# A minibinder interface with a bacterial DUF3168 protein

## The starting design

The starting design is a 91-residue minibinder that lays its second helix across strands and loops of a bacterial DUF3168 domain-containing protein. All structures and outcomes here come from computed predictions of the interface, not from measurements.

Target sequence: MAALEQEIASVIRFILDSVPGITPYYWDIPEGFVVPSVFFPQPELTPLGDTFASYAVEYDWYIQFFASTDEDAYASAAAALNALCAARLLVPLIDETGAAAGGGVRLKDPGGAKRLDTGTAQLTLHWDSRRPYNRVDCQKVMHYNLDLKAAEGKTE

Starting binder sequence: SSDRVKELIKRLKAFLEKMQALKGLRGYKQVQARVYFMILKLQQSDDEETIEKVQIEYEKFWRRINDILERFENGDTDEDELEYIEEDDDQ

Co-folded model of the target and the binder:
């Protein structure tokens, strides 16, 4: 039921572990956010072909890194990309407590880490997930513990 | 100067309002985050170098978004153009 939310949470955890000390923002980012930071908008989901018992969903995720310099933003995105490549694009799954759950999600060919102007870099990730028929509910990702280094501090 | 910073922030906030027409396109939140970051840089520093860098970035971004808005009004946009807004900069 929650495997799409589990995959999203597992990828976030992997990225945050690979860039220690960065402040994460999830789904929405406030005006006045702090740097260095990483923004995880909702992944874009595209339905693929169905079977009687299952469907497939394509994930496309455009993750943005912000820092005081272009070089530092790119270094963070590149560190995450390098960690993913060193893991052969296999992200271990976590459970709702953040503990290892067994299994993993294999990312497809990543779009890469791209340096953008003005202290911004982007990491682009893609993968497919085949699921038995259940309703996908993005709100359930918010129930996973993703607060390893999250700043719930007031940036507003 | 402080007046330049306040005016540029005002333009950036007006730009955020204009961009709401694109809220359904993929990549909207990322573009929104970029504009928030421009405002943040101006709030943390008002030296001339920072103002010039933000002004240049804003003008480039504005041209790209206006092109997308015009094509969106004509039903002509690729669903994910906002995801690639920085793909074709001047490098």
């Amino acid at each position: 039921m929650a495997a799409l939310e589990q995959e999203i949470a597992s990828v976030i955890r992997f990225i945050l572990d690979s860039v220690p000390g960065i402040t994460p923002y999830y789904w929405d980012i406030p005006e006045g956010f702090v740097v260095p930071s990483v923004f995880f908008p909702q992944p874009e989901l595209t339905p693929l072909g169905d079977t009687f018992a299952s469907y497939a969903v394509e994930y496309d995720w455009y993750i943005q890194f912000f820092a005081s310099t272009d070089e530092d933003a790119y270094a963070s995105a590149a560190a995450a990309l390098n960690a993913l490549c060193a893991a052969r694009l296999l992200v271990p799954l976590i459970d709702e407590t953040g503990a290892a759950a067994g299994g993993g999600v294999r990312l497809k060919d990543p779009g890469g880490a791209k340096r953008l102007d003005t202290g911004t870099a982007q990491l682009t990730l893609h993968w497919d997930s085949r699921r038995p028929y259940n309703r996908v509910d993005c709100q359930k990702v918010m129930h996973y513990n993703l607060d390893l280094k999250a700043a719930e501090g007031k940036t507003e | 100067s402080s007046d330049r910073v306040k005016e540029l922030i005002k333009r950036l906030k007006a730009f955020l309002e204009k961009m709401q027409a694109l809220k359904g396109l993929r990549g909207y939140k990322q573009v929104q985050a970029r504009v928030y970051f421009m405002i943040l840089k101006l709030q943390q520093s008002d030296d001339e170098e920072t103002i010039e860098k933000v002004q240049i970035e804003y003008e480039k971004f504005w041209r790209r978004i206006n092109d997308i808005l015009e094509r969106f009004e004509n039903g002509d946009t690729d669903e994910d153009e906002l995801e690639y807004i920085e793909e074709d900069d001047d490098q």

On binder helix 2, Ala33, Tyr36, Phe37 and Leu40 cover a hydrophobic patch around the target's Phe33, Phe39 and Phe66. Helix 3 meets target Asp117 and Thr118, while helix 4 and the tail reach target Tyr62, Lys114 and Leu116. Every swap is made in the binder, and each variant is compared with the parent sequence, the best design so far.

## The central patch and its charged rim

Ala33→Gly removes a methyl group that rests against target Phe39 and Phe66. Predicted binding is greatly reduced, and the model cannot place the binder reliably. Glycine probably leaves a gap at the aromatic patch and loosens helix 2.

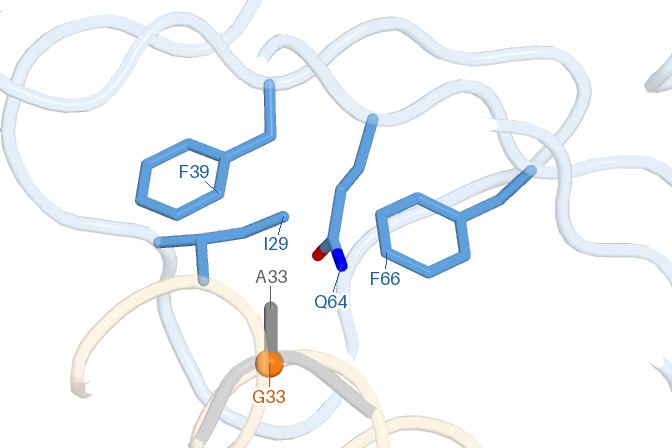
Ala33→Gly laid onto the parent pose near target Phe39 and Phe66, with the old side chain gray, the new one orange and target residues blue. Throughout, dashed lines are the polar contacts of just the one model drawn; the text counts only contacts that most of the models share.

Glu57→Lys replaces a helix 3 residue hydrogen-bonded to target Thr118, while Glu87→Asp shortens a tail residue that grazes target Lys114. By the model, this variant is far less likely to bind. No dependable pose emerges, and the effects of the two swaps cannot be separated.

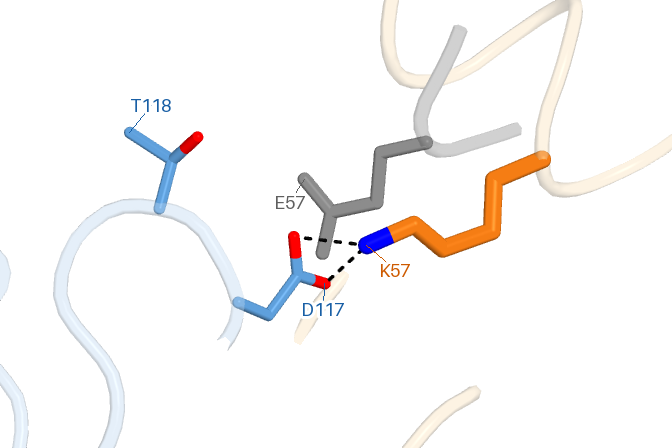
Glu57→Lys beside target Asp117 and Thr118.

Arg26→Glu reverses the charge of a loop residue that forms a salt bridge with target Glu44. Predicted binding is sharply reduced. The binder's position becomes uncertain, plausibly because an acid now faces an acidic part of the target.

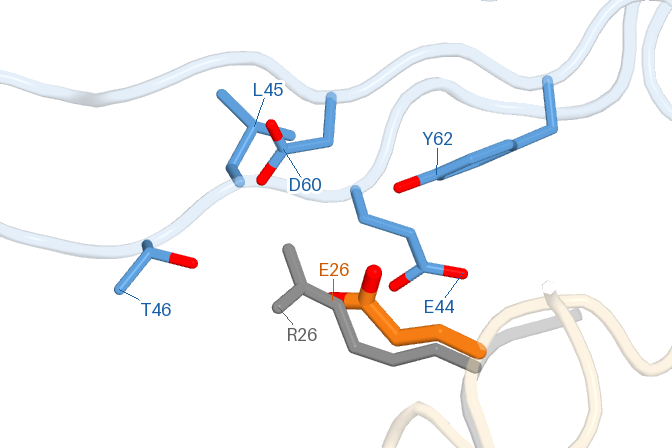
Arg26→Glu laid onto the parent pose near target Glu44, Asp60 and Tyr62.

In the tail, Glu86→Lys alters a residue that lies against target Leu116 and hydrogen-bonds through its backbone to target Lys114. The model finds binding much less likely and settles on no clear arrangement. Repulsion between the two lysines is one possible cause.

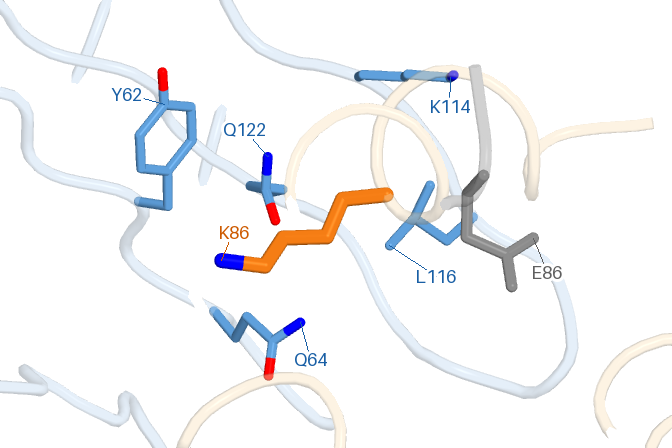
Glu86→Lys laid onto the parent pose near target Lys114 and Leu116.

## The target's Leu116 to Thr120 segment

Arg34→Met changes a helix 2 residue in contact with target Leu116 and Thr120. Predicted binding is improved, and the variant becomes the parent sequence. Methionine keeps both contacts and adds target Asp117, although binder Glu86 leaves target Leu116. A flexible, uncharged chain may fit here without the cost of partly burying a charge.

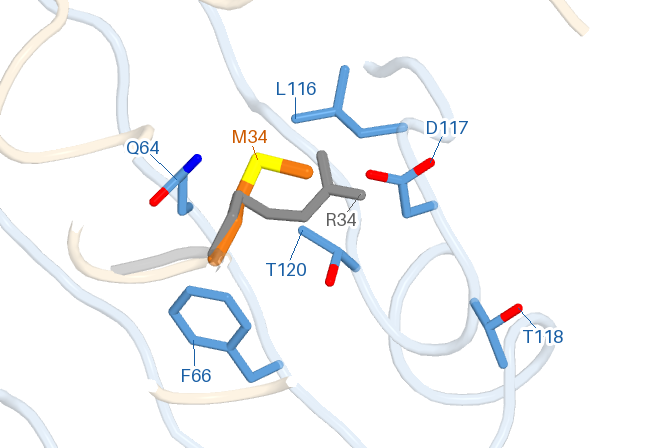
Arg34→Met with target Leu116, Asp117 and Thr120.

Met34→Phe puts a ring where methionine touches target Leu116, Asp117 and Thr120. This variant is less likely to bind, by the model. Phenylalanine only brushes target Thr118, binder Glu57 loses a hydrogen bond to that threonine, and binder Gln30 leaves target Pro41. The rigid ring seems unable to follow the surface as methionine does.

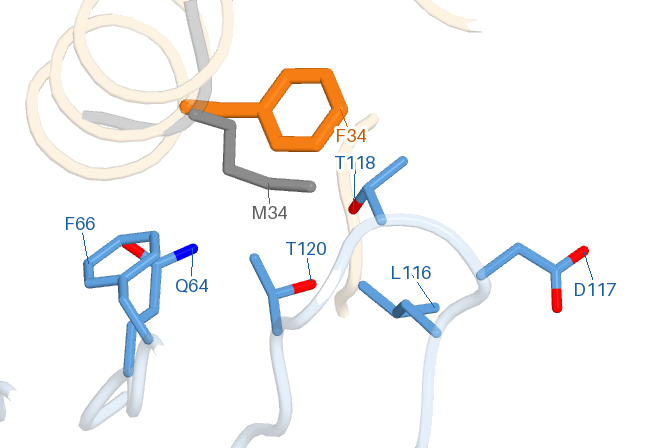
Met34→Phe with target Leu116, Asp117, Thr118 and Thr120.

Ala33→Phe enlarges the residue facing target Phe39 and Phe66, and Glu57→Arg replaces an acid that sits against target Asp117 and hydrogen-bonds to Thr118. Together they greatly reduce predicted binding, leaving no trustworthy pose. Crowding at the central patch is a reasonable suspicion, but neither swap is tested alone.

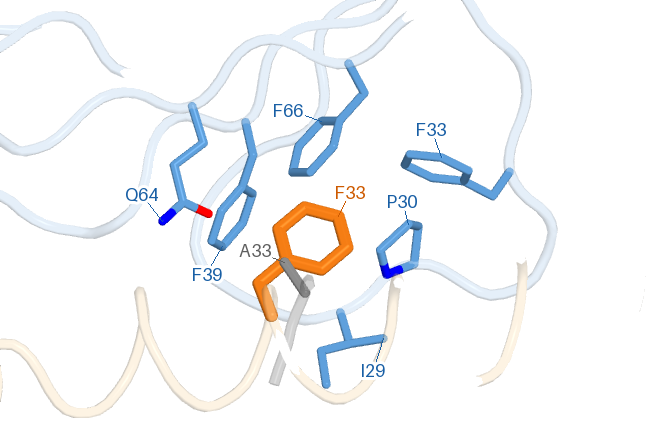
Ala33→Phe among target Phe33, Phe39 and Phe66.

Met34→Tyr, at the contact with target Leu116, Asp117 and Thr120, comes with Ile39→Arg, at a residue that just reaches target Glu31. The pair is far less likely to bind, by the model. Tyr34 touches target Thr120 and hydrogen-bonds to Thr118, Arg39 forms a salt bridge with target Glu31, and binder Tyr84 bonds to target Gln64. However, position 34 gives up target Leu116 and Asp117, and binder Glu57 again loses a bond to Thr118. This resembles the phenylalanine result, though Arg39 may contribute.

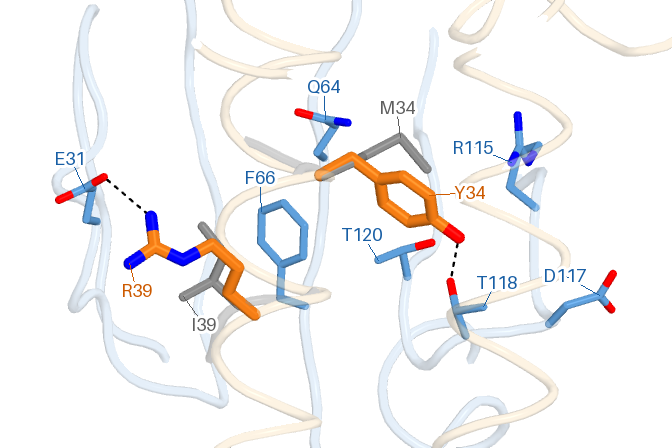
Met34→Tyr and Ile39→Arg with target Glu31, Thr118 and Thr120.

## The strands bearing target Glu44 and Tyr62

Arg26→Asn shortens a residue that now touches target Glu44, pairs with Asp60 and hydrogen-bonds to Tyr62. A large reduction in predicted binding follows, with the binder's placement unresolved. Asparagine presumably lacks the reach and charge to engage these acids.

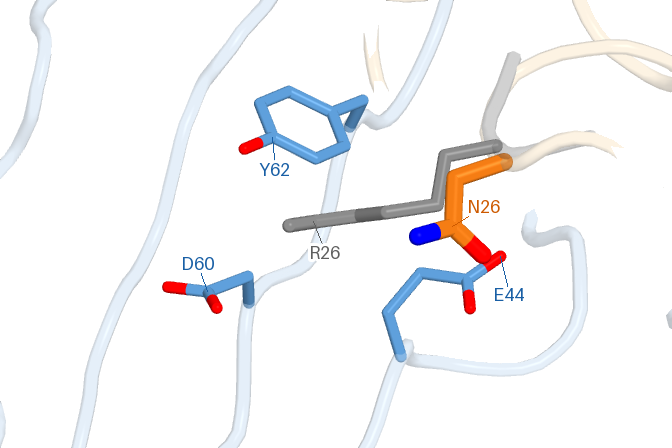
Arg26→Asn laid onto the parent pose near target Glu44, Asp60 and Tyr62.

On helix 4, Glu83→Tyr replaces a residue with no lasting target contact in the parent sequence. The model rates this variant more likely to bind, and the swap is carried forward. The new ring lies against target Tyr62. The gain probably reflects aromatic packing, perhaps helped by removing an acid near target Glu44.

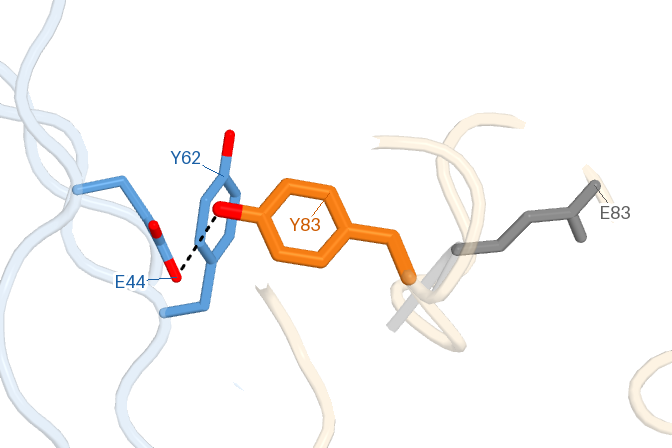
Glu83→Tyr near target Glu44 and Tyr62, with the old binder laid onto the new pose.

## Helix 2 and the target's Trp27 to Val35 loop

Lys13→Arg alters a helix 1 residue in glancing contact with target Glu31, and Phe37→His alters one nestled among target Phe33, Val35, Phe66 and Gly119. Predicted binding is improved, so both enter the parent sequence. Arg13 forms a salt bridge with target Glu31. His37 gives up only target Val35 and adds hydrogen bonds to Thr120 and the Thr118 backbone. Elsewhere, binder Lys53 pairs with target Asp70, binder Met34 leaves target Leu116, and binder Lys41 and Glu57 release the target's Thr118 backbone. The new polar contacts may explain the gain, but neither swap can be credited alone.

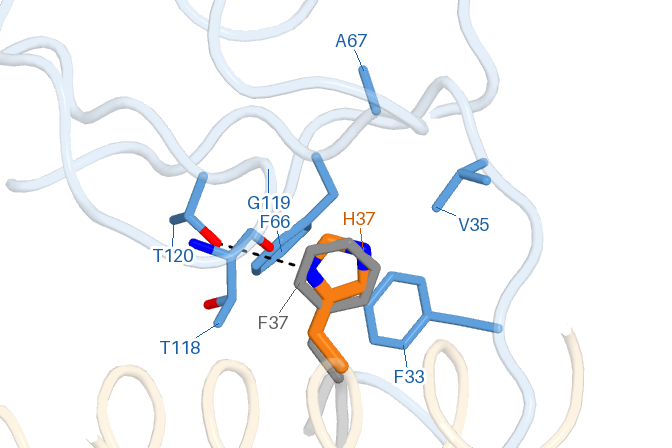
Phe37→His with target Phe33, Phe66, Thr118 and Thr120.

Tyr36→Phe removes the hydroxyl from a ring lying along target Ile29, Pro30, Glu31 and Phe33, while Val54→Leu enlarges a helix 3 residue with no regular target partner. Predicted binding is strongly reduced, and no reliable complex results. The contacts do not show which of these modest changes matters.

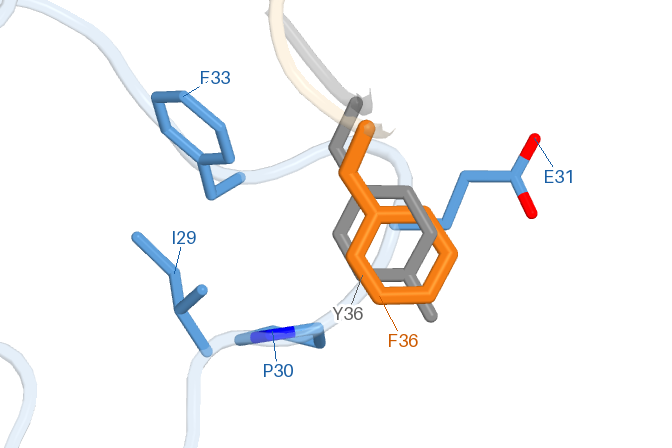
Tyr36→Phe laid onto the parent pose near target Ile29, Pro30, Glu31 and Phe33.

Lys29→Glu is combined with Tyr83→Arg. The lysine pairs with target Asp28, bonds to the Trp27 backbone and touches Phe39, and the tyrosine bonds to target Glu44 and rests on Tyr62. Binding becomes far less likely, by the model. Glu29 merely skims target Phe39 and Pro41, and Arg83 trades the ring contact for a salt bridge with target Glu44. Repulsion from target Asp28 and lost aromatic packing could both contribute.

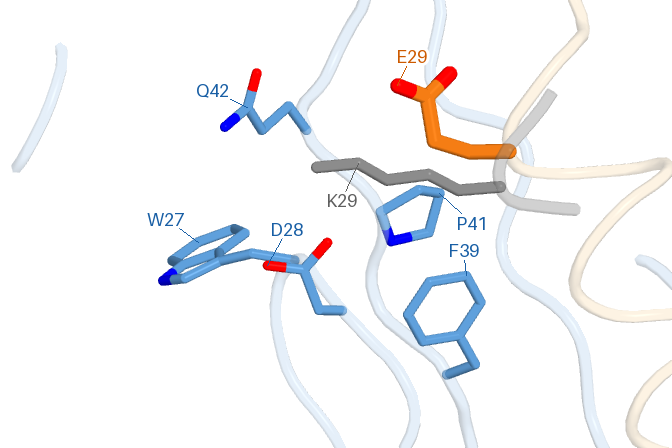
Lys29→Glu with target Trp27, Asp28, Phe39 and Pro41.

## Around the polar perimeter

Phe61→Tyr adds a hydroxyl to a helix 3 residue that makes no consistent target contact. Predicted binding is essentially unchanged, and the swap is not kept. Tyr61 touches and hydrogen-bonds to target Asp117. Other contacts come and go, including loss of the salt bridge from binder Lys53 to target Asp70, so the effects may cancel.

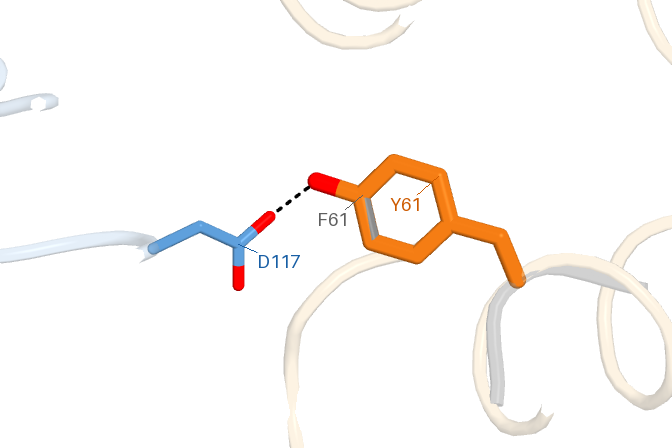
Phe61→Tyr beside target Asp117.

Lys29→Trp replaces the lysine that engages target Trp27, Asp28 and Phe39. The variant is much less likely to bind, by the model, and has no well-defined pose. Tryptophan cannot form the salt bridge and may also be too bulky.

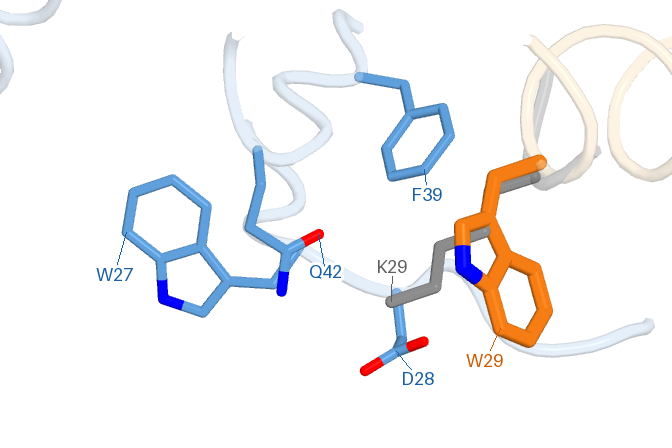
Lys29→Trp laid onto the parent pose near target Trp27, Asp28 and Phe39.

Glu57→Gln neutralizes an acid that touches target Thr118 close to Asp117, and Phe61→Tyr again changes a residue without a steady partner. Predicted binding stays about the same, and the parent sequence is retained. Gln57 contacts target Asp117 and hydrogen-bonds to Thr118, but Tyr61 finds no lasting contact this time. Any relief of charge repulsion may be offset as binder Lys53 again loses target Asp70.

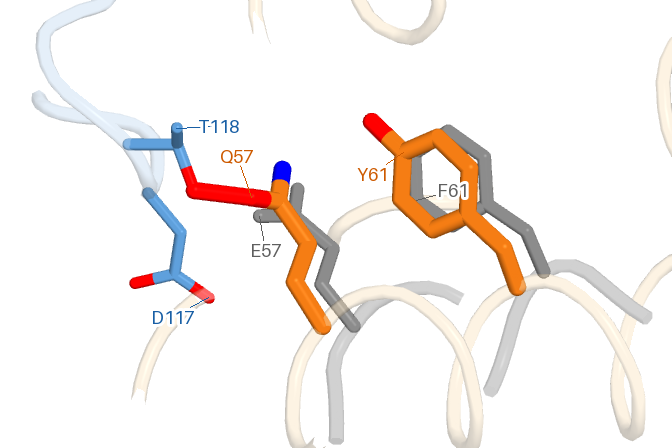
Glu57→Gln and Phe61→Tyr with target Asp117 and Thr118.

Tyr83→Gly deletes the side chain that meets target Glu44 and Tyr62. Predicted binding is reduced. Glycine holds neither contact, which suggests that the tyrosine itself is useful, although helix 4 may also loosen and contacts shift at target Thr118 and Asp70.

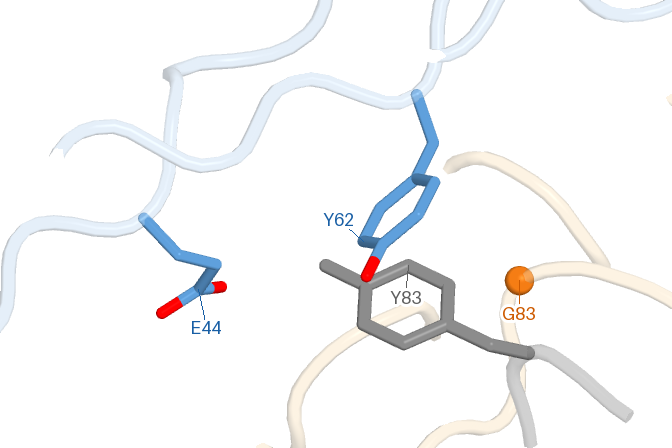
Tyr83→Gly with target Glu44 and Tyr62.

Arg26→Tyr replaces a residue now paired with target Glu44 and bonded to Thr46, while Glu57→Asp shortens the acid beside target Asp117 and Thr118. By the model, the variant is less likely to bind. Tyr26 leans on target Glu44 and Tyr62, and Asp57 hydrogen-bonds to target Thr118 but remains near the like charge of Asp117. Binder Lys29, Gln30 and His37 lose bonds to the target backbone. The missing salt bridge is a plausible cause, though this pair does not isolate it.

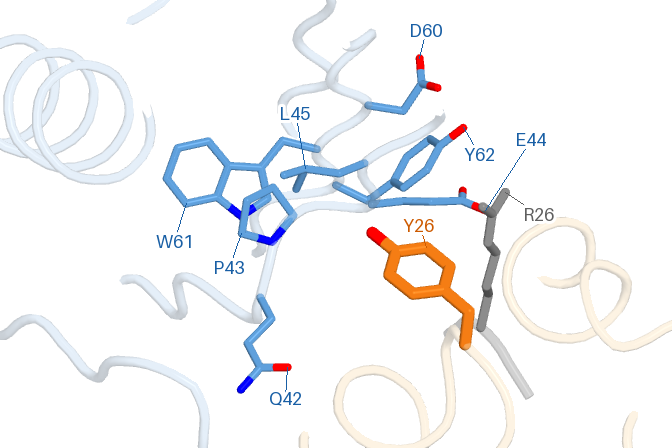
Arg26→Tyr with target Glu44, Asp60 and Tyr62.

## The whole interface

The best design carries Lys13→Arg, Arg34→Met, Phe37→His and Glu83→Tyr. Its predicted binding is greatly improved over the start, and its interface is modelled with confidence.

Final binder sequence: SSDRVKELIKRLRAFLEKMQALKGLRGYKQVQAMVYHMILKLQQSDDEETIEKVQIEYEKFWRRINDILERFENGDTDEDELYYIEEDDDQ

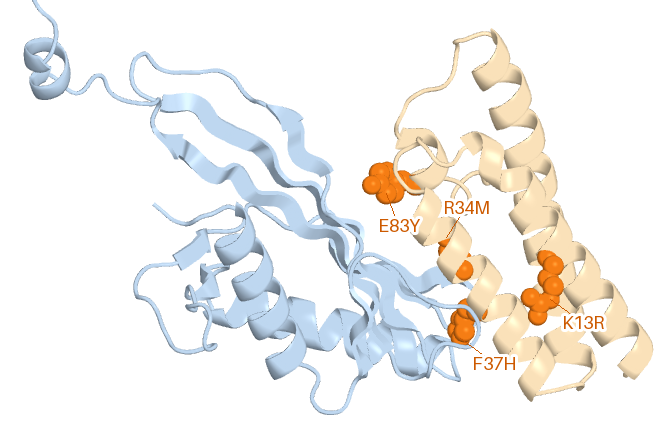
The final complex, with the target pale blue, the binder pale orange and side chains that differ from the start as orange spheres.

The predictions favor a helix fitted closely to the target's aromatic patch, with a small alanine at binder position 33 and tyrosine retained at 36. Histidine at 37, which combines ring packing with hydrogen bonds, is favored together with arginine at 13. Position 34 does best with flexible methionine, although its direct contacts do not persist in the final model. At the rim, the predictions favor long, positive side chains, with Arg26 facing target Glu44 and Lys29 facing target Asp28, plus a tyrosine at 83 against target Tyr62.

The predictions argue against glycine at binder positions 33 or 83, aromatic rings at 34, lysine at 86, and removing the positive charge at 26 or 29. A bulky residue at 33 or a positive one at 57 is also suspect, though each appears only in paired swaps. An added hydrogen bond or salt bridge does not by itself ensure better predicted binding, especially when existing contacts are displaced.